# Refining an antibody Fv against molybdenum cofactor biosynthesis protein 1

The target is molybdenum cofactor biosynthesis protein 1 from Rhabditida (identified by orthology, possibly a single domain).

Target sequence: MPAEGVPLNPHANLLTTDEIIQLAEIFAANGVEKIRLTGGEPTLRKDLVDIVARLSAIRGIRQIGLTTNGIVLARKLEQLVEAGLTKLN

Starting Fv, numbered sequentially along each chain: VH: QVQLQQSGAELVKPGASVKLSCTPSGFTTDLILIQWVKQRPEQGLEWIGRILLIIGSTKYDPKFQGKATITADTSSNTAYLQLSSLTSEDTAVYYCASANIGSTQRGTLFYWGQGTTVTVSS VL: DIEMTQSPSSLGVSVGEKVTMSCKSSQNLFYSTVKKNFLAWYQQKPGQSPKLLIYWASELESGVPDRFTGTGSGTDFTLTISSVKAEDLAVYYCQQGYSSPLTFGAGTKLELK

A model of the two together, with the target as the first chain:
């Protein structure tokens, strides 16, 4: 398992929200503690805050990171941190 | 081990201002939300507001608008609570608290500072 | 604002007794997106900071003895101590984390008879 966490790409055309959570639950059941949302432009998803909130409720997940190419608006960052975001890259 | 270290007790006169500090240590993340909570003698707990340290953004309970100002100094990783125009109603213990642990960050206060007593006396 | 109502305001107990205290919220604290009730319980001993006991209504914080049990959902929540010890004499607060402003109950003071 990667030290920086298992990368998940939440791009809307690749995975639904339920699919992302289902994968994360499988990873957590296999001992993964860190999830990193990466790839493409994850901040473009309208449900990104909800994805982070649902990831944070998975037993065993201890860190949730976001990797982004773009500018994160201050209000969006506040919402993400309140939802459970622990790292921004 | 996570700690929130608060500044020492304050004895101040009505009408003055006071600035309290809270310095987190032992956190494994840069995304630290510091919450401020007031407790008057033999009374319950009141949430004042919070600050996201890295960008200095704040949110307040409307009851404390104009009374409390929450700021941060990123170079010292310290949050501040300034209380203005002090009255006897401001005599209280002021706590800082934080929830920066993964899946339970939704308004739950896992870590508490030791509290700072502010006494407003004429 | 979400109002939090605790009862009783105080409770006299003997060591070894089972105690139960109530917390009611003016709004539903179940957040369906994450399937959790955003209700926490804190213990505050005289001269000390509050200490987290239970989060998500029923999850025991690390290091908290298992004689503490949180139950309930929605708007009605209960903290139970199965067998009170002398070190459990404190004020107990419930707190909703569902929305800002965060709000606390007025507390239940546990006193020795």
């Amino acid at each position: 398992m990667p030290a920086e966490g298992v990368p998940l790409n939440p791009h809307a055309n690749l995975l639904t929200t339920d699919e992302i959570i289902q994968l994360a639950e499988i990873f957590a059941a296999n001992g993964v503690e860190k999830i990193r949302l990466t790839g493409g432009e994850p901040t473009l998803r309208k449900d990104l805050v909800d994805i982070v909130a649902r990831l944070s409720a998975i037993r065993g997940i201890r860190q949730i990171g976001l990797t982004t190419n773009g500018i994160v608006l201050a209000r969006k960052l506040e919402q993400l941190v309140e939802a459970g975001l622990t790292k921004l890259n | 081990q996570v700690q929130l270290q608060q500044s020492g007790a304050e004895l101040v006169k009505p009408g003055a201002s006071v600035k309290l500090s809270c310095t987190p240590s032992g956190f494994t993340t840069d995304l630290i939300l510091i919450q401020w909570v007031k407790q008057r003698p033999e009374q319950g707990l009141e949430w004042i507001g919070r600050i996201l340290l890295i960008i200095g953004s704040t949110k307040y309970d409307p009851k404390f608008q104009g009374k409390a100002t929450i700021t941060a100094d990123t170079s010292s990783n310290t949050a501040y609570l300034q209380l203005s125009s002090l009255t006897s109603e401001d005599t209280a213990v002021y706590y800082c608290a934080s929830a920066n642990i993964g899946s339970t960050q939704r308004g739950t206060l896992f870590y508490w500072g030791q509290g700072t007593t502010v006494t407003v006396s004429s | 604002d979400i109002e939090m109502t605790q009862s009783p305001s105080s409770l006299g107990v003997s060591v070894g007794e089972k105690v139960t205290m109530s917390c009611k919220s003016s709004q539903n604290l179940f957040y369906s997106t994450v399937k959790k009730n955003f209700l926490a319980w804190y213990q505050q001993k005289p001269g000390q900071s509050p200490k987290l006991l239970i989060y998500w209504a029923s999850e025991l914080e690390s290091g908290v003895p298992d004689r503490f049990t949180g139950t309930g959902s929605g708007t009605d929540f209960t903290l139970t101590i199965s067998s009170v010890k002398a070190e459990d004499l404190a004020v107990y607060y419930c707190q909703q984390g569902y929305s800002s402003p965060l709000t606390f109950g007025a507390g239940t003071k546990l006193e020795l008879k």

All structures are computed, and each replacement's effect is inferred from how a prediction model scores the interface, not measured.

## Heavy Gly102Glu

Does glutamate suit heavy position 102 in CDR-H3?

Result: The design is inferior by the score to the starting Fv, which remains the reference, or best so far. Heavy Gly102 only grazes target Arg62 and Thr86. With glutamate the Fv cannot be placed reliably, so the cause is unclear.

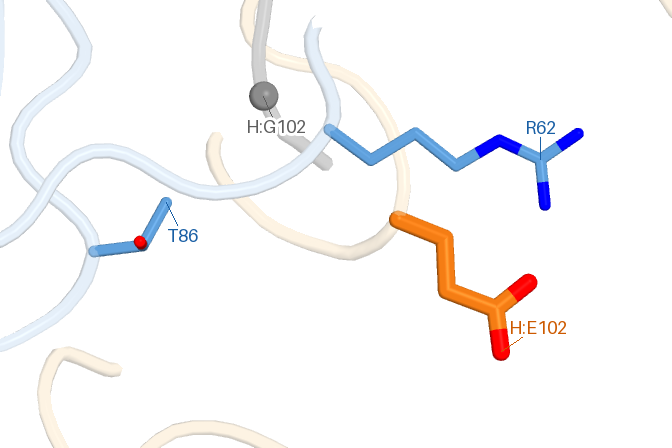
Heavy Gly102Glu overlaid on the reference pose, with the old residue gray, the new orange, and target Arg62 and Thr86 blue. The close-ups each come from a single predicted structure, whose polar contacts are dashed; the text counts only contacts that most of the models share.

## Heavy Gly102Glu and Ser103Glu

What if the neighboring serine becomes glutamate too?

Result: The pair is predicted to diminish binding and is dropped. Heavy Ser103 hydrogen-bonds to the backbone of target Ser56. Glutamate lacks its hydroxyl donor, but the new complex is too uncertain to confirm that explanation.

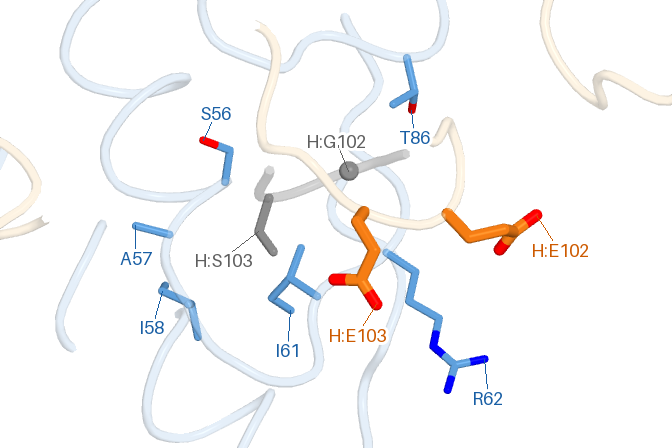
Heavy Gly102Glu and Ser103Glu overlaid on the reference pose near target Ser56, Arg62 and Thr86.

## Heavy Ser57Asp

How does aspartate fare at this CDR-H2 position?

Result: It is predicted to be harmless, and the reference stands. Serine's hydrogen bond and packing with target Glu78 give way to two adjacent negative charges, which suggests that the bond contributes little.

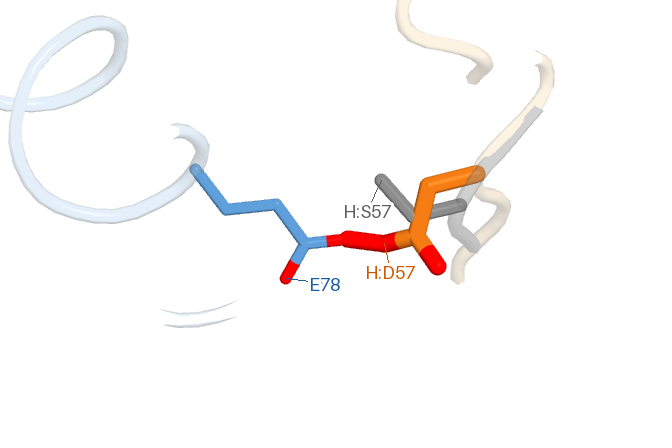
Heavy Ser57Asp beside target Glu78.

## Heavy Leu52Val and light Lys36Gly

What follows from trimming one side chain in each chain?

Result: Predicted binding diminishes, so neither is kept. Heavy Leu52 lies against target Leu77, Glu78 and Val81, and light Lys36 against target Ala57. Shorter residues may forfeit this packing, though no dependable structure emerges.

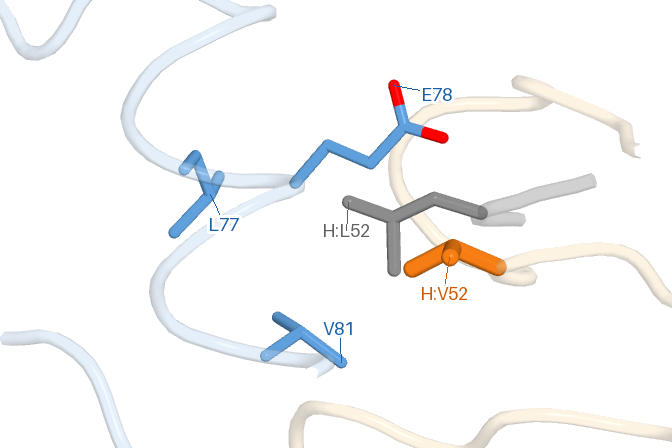
Heavy Leu52Val with target Leu77, Glu78 and Val81.

## Heavy Ile55Leu and Gly102His

Do a shifted branch and an added ring matter?

Result: The design ties by the score and is not adopted. Heavy Leu55 covers target Ala74 and Leu77 as isoleucine does, while heavy His102, like glycine, skims target Arg62 and Thr86. Bulk alone therefore seems unlikely to explain glutamate's effect there.

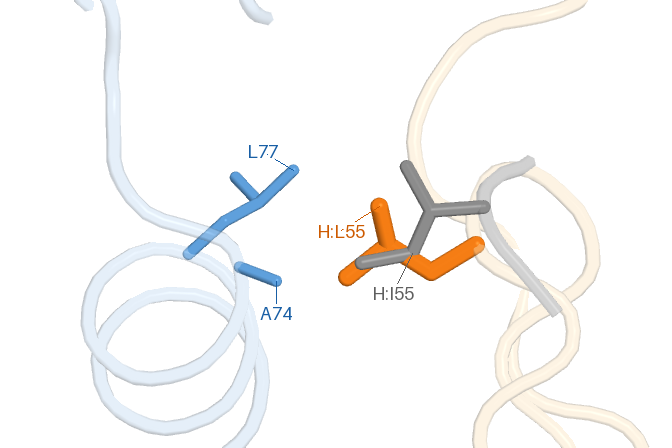
Heavy Ile55Leu with target Ala74 and Leu77.

## Heavy Leu33Tyr

What does tyrosine do in place of this CDR-H1 leucine?

Result: Predicted binding is about unchanged, and leucine stays. Tyrosine retains contact with target Val81, reaches Glu82 and hydrogen-bonds to the Glu78 backbone. Heavy Arg50 meanwhile loses its salt bridge to target Glu78, perhaps cancelling the gain.

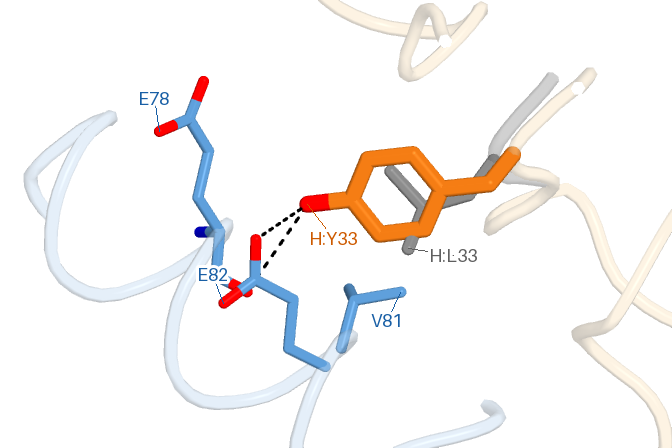
Heavy Leu33Tyr with target Glu78, Val81 and Glu82.

## Heavy Gln105Glu

Does turning this CDR-H3 amide into an acid register?

Result: The replacement is predicted to be harmless but is not kept. Neither residue touches the target consistently in this pose, which may be why charge matters little.

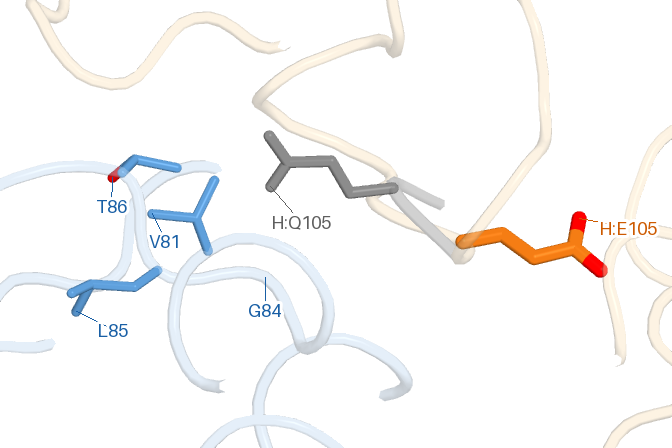
Heavy Gln105Glu with target Val81, Gly84, Leu85 and Thr86.

## Heavy Thr58His and light Trp56Leu

What if CDR-H2 gains a ring while CDR-L2 loses its indole?

Result: The pair is predicted to be harmful and is discarded. Light Trp56 rests on target Ala57, whereas heavy Thr58 merely brushes target Glu78. Losing the broad indole surface is a plausible cause, but the new pose is unreliable and neither replacement is tested alone.

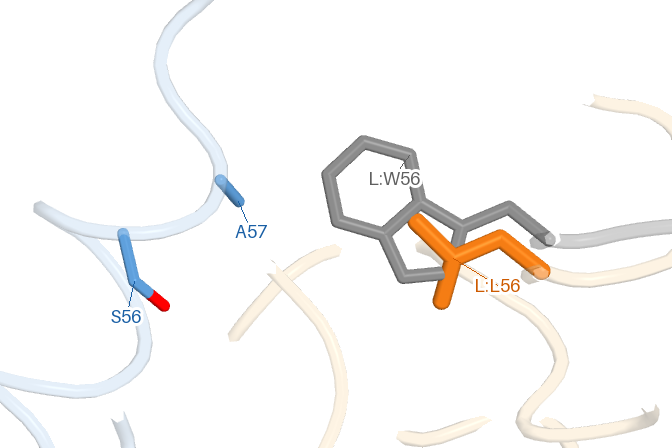
Light Trp56Leu with target Ser56 and Ala57.

## Light Glu59Gln

How does neutralizing this CDR-L2 acid play out?

Result: By the score it is level with the reference, which stays. A salt bridge to target Arg59 becomes a hydrogen bond, and heavy Arg106 gains contact with target Glu82. The charge appears dispensable.

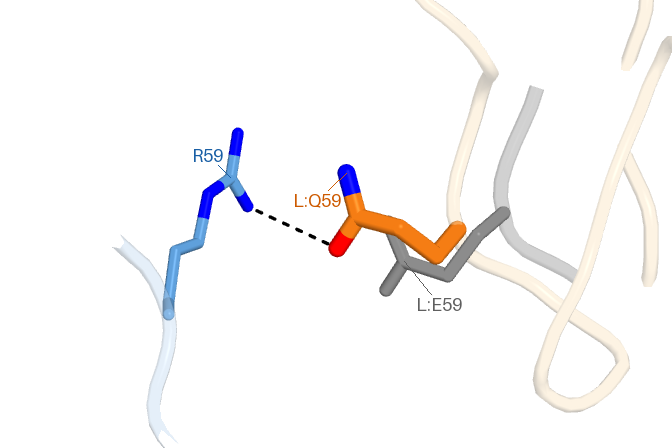
Light Glu59Gln beside target Arg59.

## Heavy Leu31Asn and light Tyr31Gly

What happens when position 31 changes in both chains?

Result: This design is inferior by the score and is set aside. Heavy Leu31 nestles among target Val81 and Leu85 through Leu88, while light Tyr31 hardly reaches target Asp50. Polar asparagine probably suits that largely hydrophobic patch poorly, although the paired change and an uncertain pose leave this open.

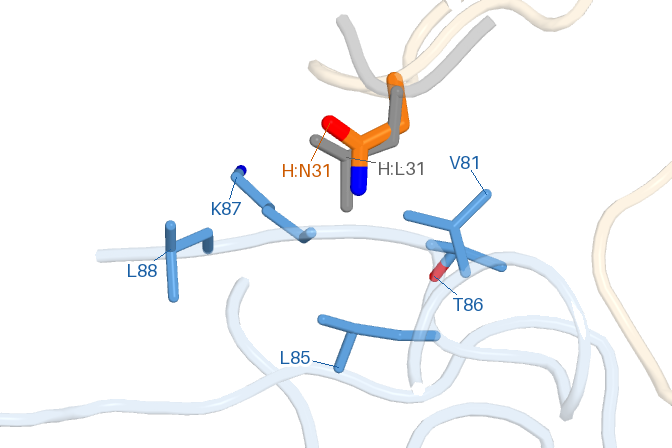
Heavy Leu31Asn with target Val81 and Leu85 through Leu88.

## Heavy Thr29Tyr and Ser57Ala

What comes of exchanging two small hydroxyl residues for tyrosine and alanine?

Result: The pair is predicted to boost binding and becomes the reference. The old hydrogen bonds from heavy Thr29 to the target Thr86 backbone and from heavy Ser57 to target Glu78 disappear, but packing persists at both. Heavy Asp30 and Leu31 now form backbone-to-backbone hydrogen bonds with target Thr86, which may outweigh the losses.

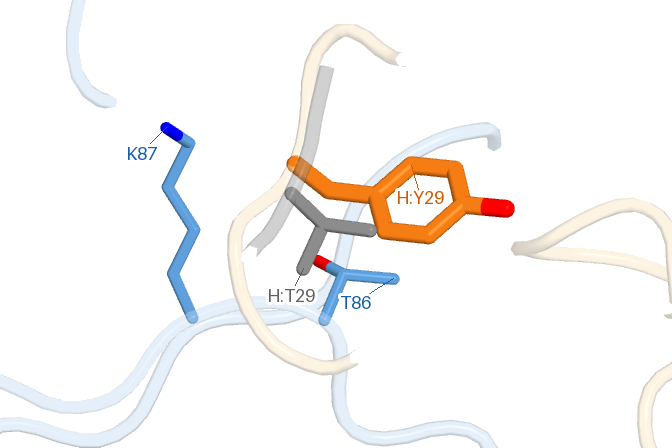
Heavy Thr29Tyr with target Thr86 and Lys87.

## Heavy Tyr29Phe and Leu31Ile

How does CDR-H1 respond to two conservative replacements?

Result: Predicted binding diminishes sharply, and both are rejected. In the reference, heavy Tyr29 leans on target Thr86, and heavy Leu31 bonds to its backbone while filling the adjacent patch. Isoleucine branches nearer the main chain and might disturb that fit, but no trustworthy pose shows which replacement is responsible.

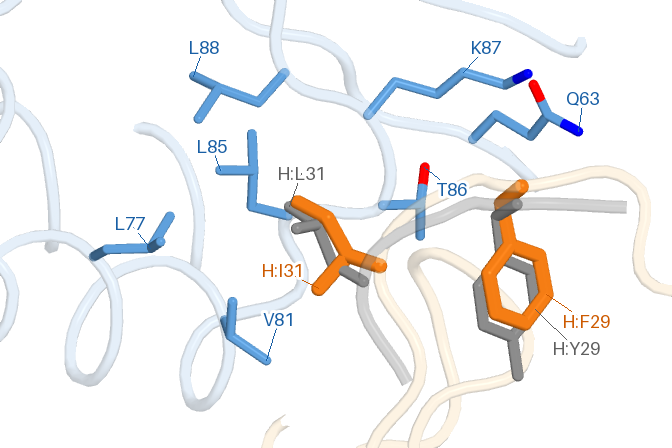
Heavy Tyr29Phe and Leu31Ile with target Val81 and Leu85 through Leu88.

## Heavy Lys59Tyr and Gly102Glu

What if one loop loses a positive charge and another gains a negative one?

Result: The design is far inferior by the score and is dropped. Heavy Lys59 forms a salt bridge with target Glu82 that tyrosine cannot make, and heavy Gly102 lightly touches target residues including Ile61 and Arg62. Glutamate already scores poorly alone, so both replacements may contribute, though the new contacts are unresolved.

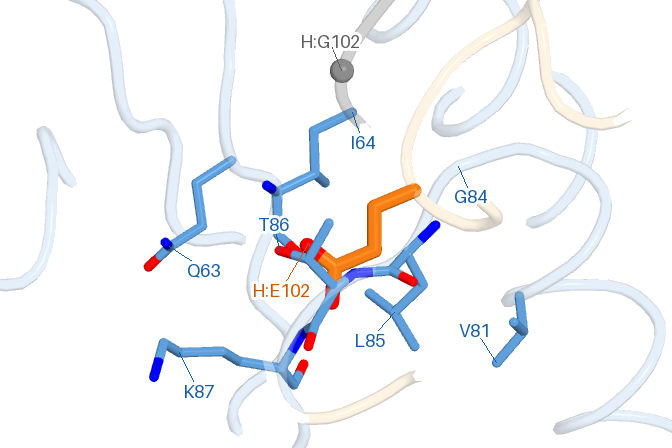
Heavy Gly102Glu overlaid on the reference pose near target Ile64, Gly84 and Thr86.

## Heavy Leu33Trp and Thr58Ser

How do a larger residue at 33 and a smaller one at 58 fare?

Result: Together they are predicted to be harmful, so the reference holds. Tryptophan keeps leucine's contacts with target Val81 and Glu82, while serine loses threonine's faint touch on target Glu78. Despite new packing elsewhere, heavy Arg50 loses its bridge to target Glu78 and heavy Leu52 leaves target Leu77 and Glu78, possibly through crowding.

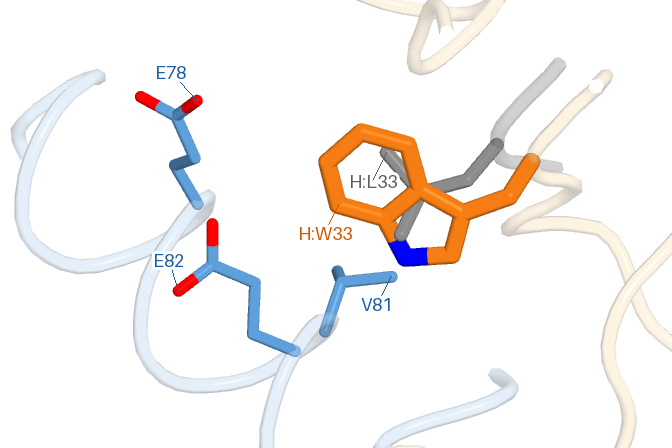
Heavy Leu33Trp with target Glu78, Val81 and Glu82.

## Heavy Ile101Asp and Ser103Arg

What do opposite charges do in CDR-H3?

Result: Far superior by the score, this design becomes the reference. Heavy position 101 trades packing on target Thr86 for packing and a salt bridge with target Arg62. Where serine grazes target Ser56 and Ile61, heavy Arg103 lies against target Arg62 despite their like charges. Heavy Gln105 also gains contact with target Val81 and a hydrogen bond to the Leu85 backbone, so the benefit may come from the whole loop settling in.

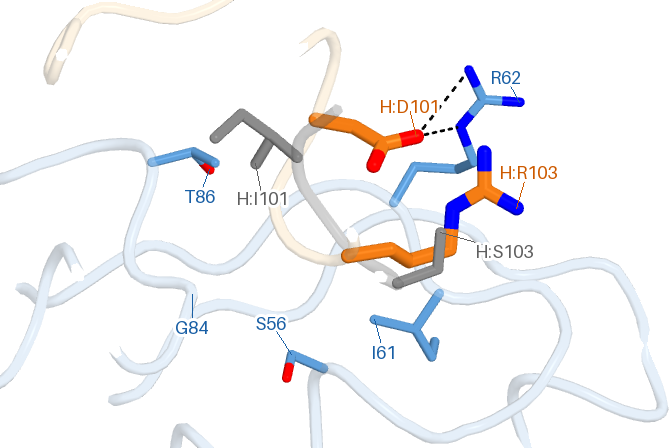
Heavy Ile101Asp and Ser103Arg with target Ser56, Arg62 and Thr86.

## Heavy Arg50Lys and Ile55Val

Are smaller relatives interchangeable with these CDR-H2 residues?

Result: They are predicted to diminish binding greatly and are not kept. Arginine bridges target Glu78 and Glu82, but lysine reaches only Glu82. Isoleucine covers target Ala74 and Leu77, but valine scarcely meets Leu77. Heavy Lys59 and Asp101 also lose their salt bridges, suggesting a wider loosening.

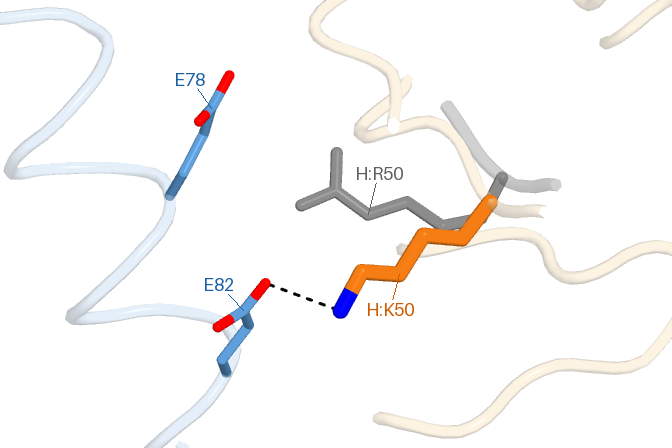
Heavy Arg50Lys with target Glu78 and Glu82.

## Heavy Thr28Phe and Ala57Tyr

What is the effect of two more aromatic rings?

Result: The pair is predicted to be very harmful and is discarded. Phenylalanine turns a marginal contact with target Gln63 into packing and a backbone hydrogen bond, and tyrosine adds target Ala74 to alanine's Glu78 contact. However, target Arg62 loses its packing with heavy Asp101 and its backbone bond to heavy Gly102, and heavy Leu52 leaves target Glu78. These losses apparently dominate.

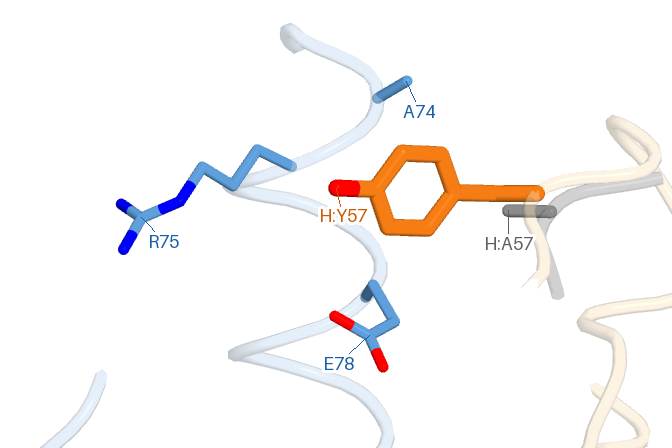
Heavy Ala57Tyr with target Ala74, Arg75 and Glu78.

## Heavy Gly102Ala

Does a methyl group suit heavy position 102?

Result: It is predicted to be helpful and joins the reference. Alanine preserves glycine's backbone hydrogen bond with target Arg62 and adds packing against target Ile64 and Gly84, probably filling a small gap.

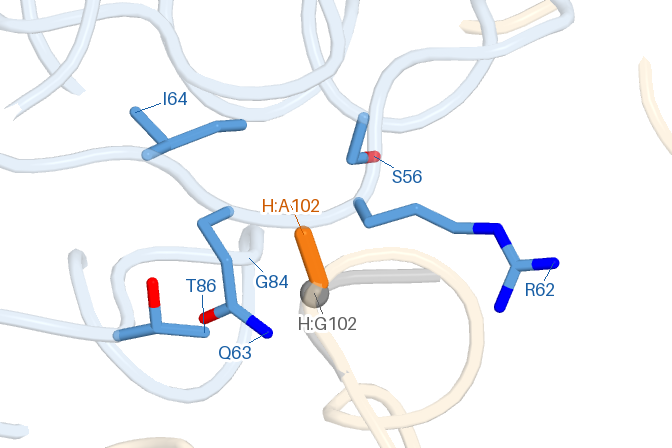
Heavy Gly102Ala with target Arg62, Ile64 and Gly84.

## What the predictions favor

The best design, far superior to the start by the score, carries heavy Thr29Tyr, Ser57Ala, Ile101Asp, Gly102Ala and Ser103Arg, and its interface is confidently modelled.

Final sequence: VH: QVQLQQSGAELVKPGASVKLSCTPSGFTYDLILIQWVKQRPEQGLEWIGRILLIIGATKYDPKFQGKATITADTSSNTAYLQLSSLTSEDTAVYYCASANDARTQRGTLFYWGQGTTVTVSS VL: DIEMTQSPSSLGVSVGEKVTMSCKSSQNLFYSTVKKNFLAWYQQKPGQSPKLLIYWASELESGVPDRFTGTGSGTDFTLTISSVKAEDLAVYYCQQGYSSPLTFGAGTKLELK

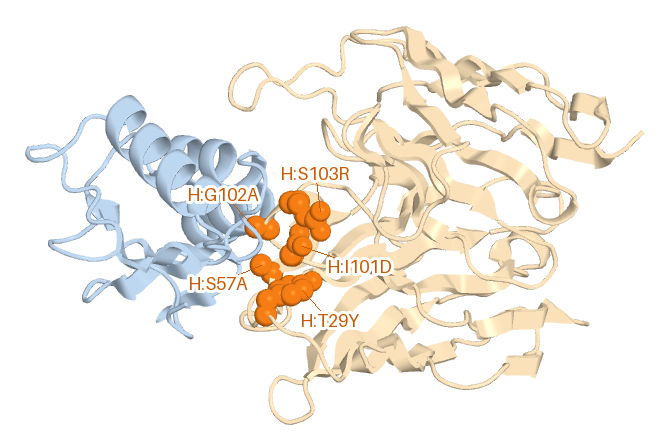
The final complex, with the target pale blue, the binder pale orange and the replaced side chains as orange spheres.

The predictions favor hydrophobic coverage of target Ala74, Leu77, Val81 and Leu85, using leucines at heavy 31, 33 and 52 and isoleucine or leucine at heavy 55. Complementary charges border this patch: heavy Arg50 and Lys59 for the target's Glu78 and Glu82 pair, and heavy Asp101, introduced with Arg103, for target Arg62. Backbone bonds to target Thr86 accompany heavy Tyr29 with Ala57, and alanine is the preferred residue tried at heavy 102.

They argue against glutamate at heavy 102. On the evidence of paired replacements only, they also discourage altering heavy Leu31, shortening heavy Arg50, Leu52, Ile55 or light Trp56, and adding large rings where these displace existing contacts.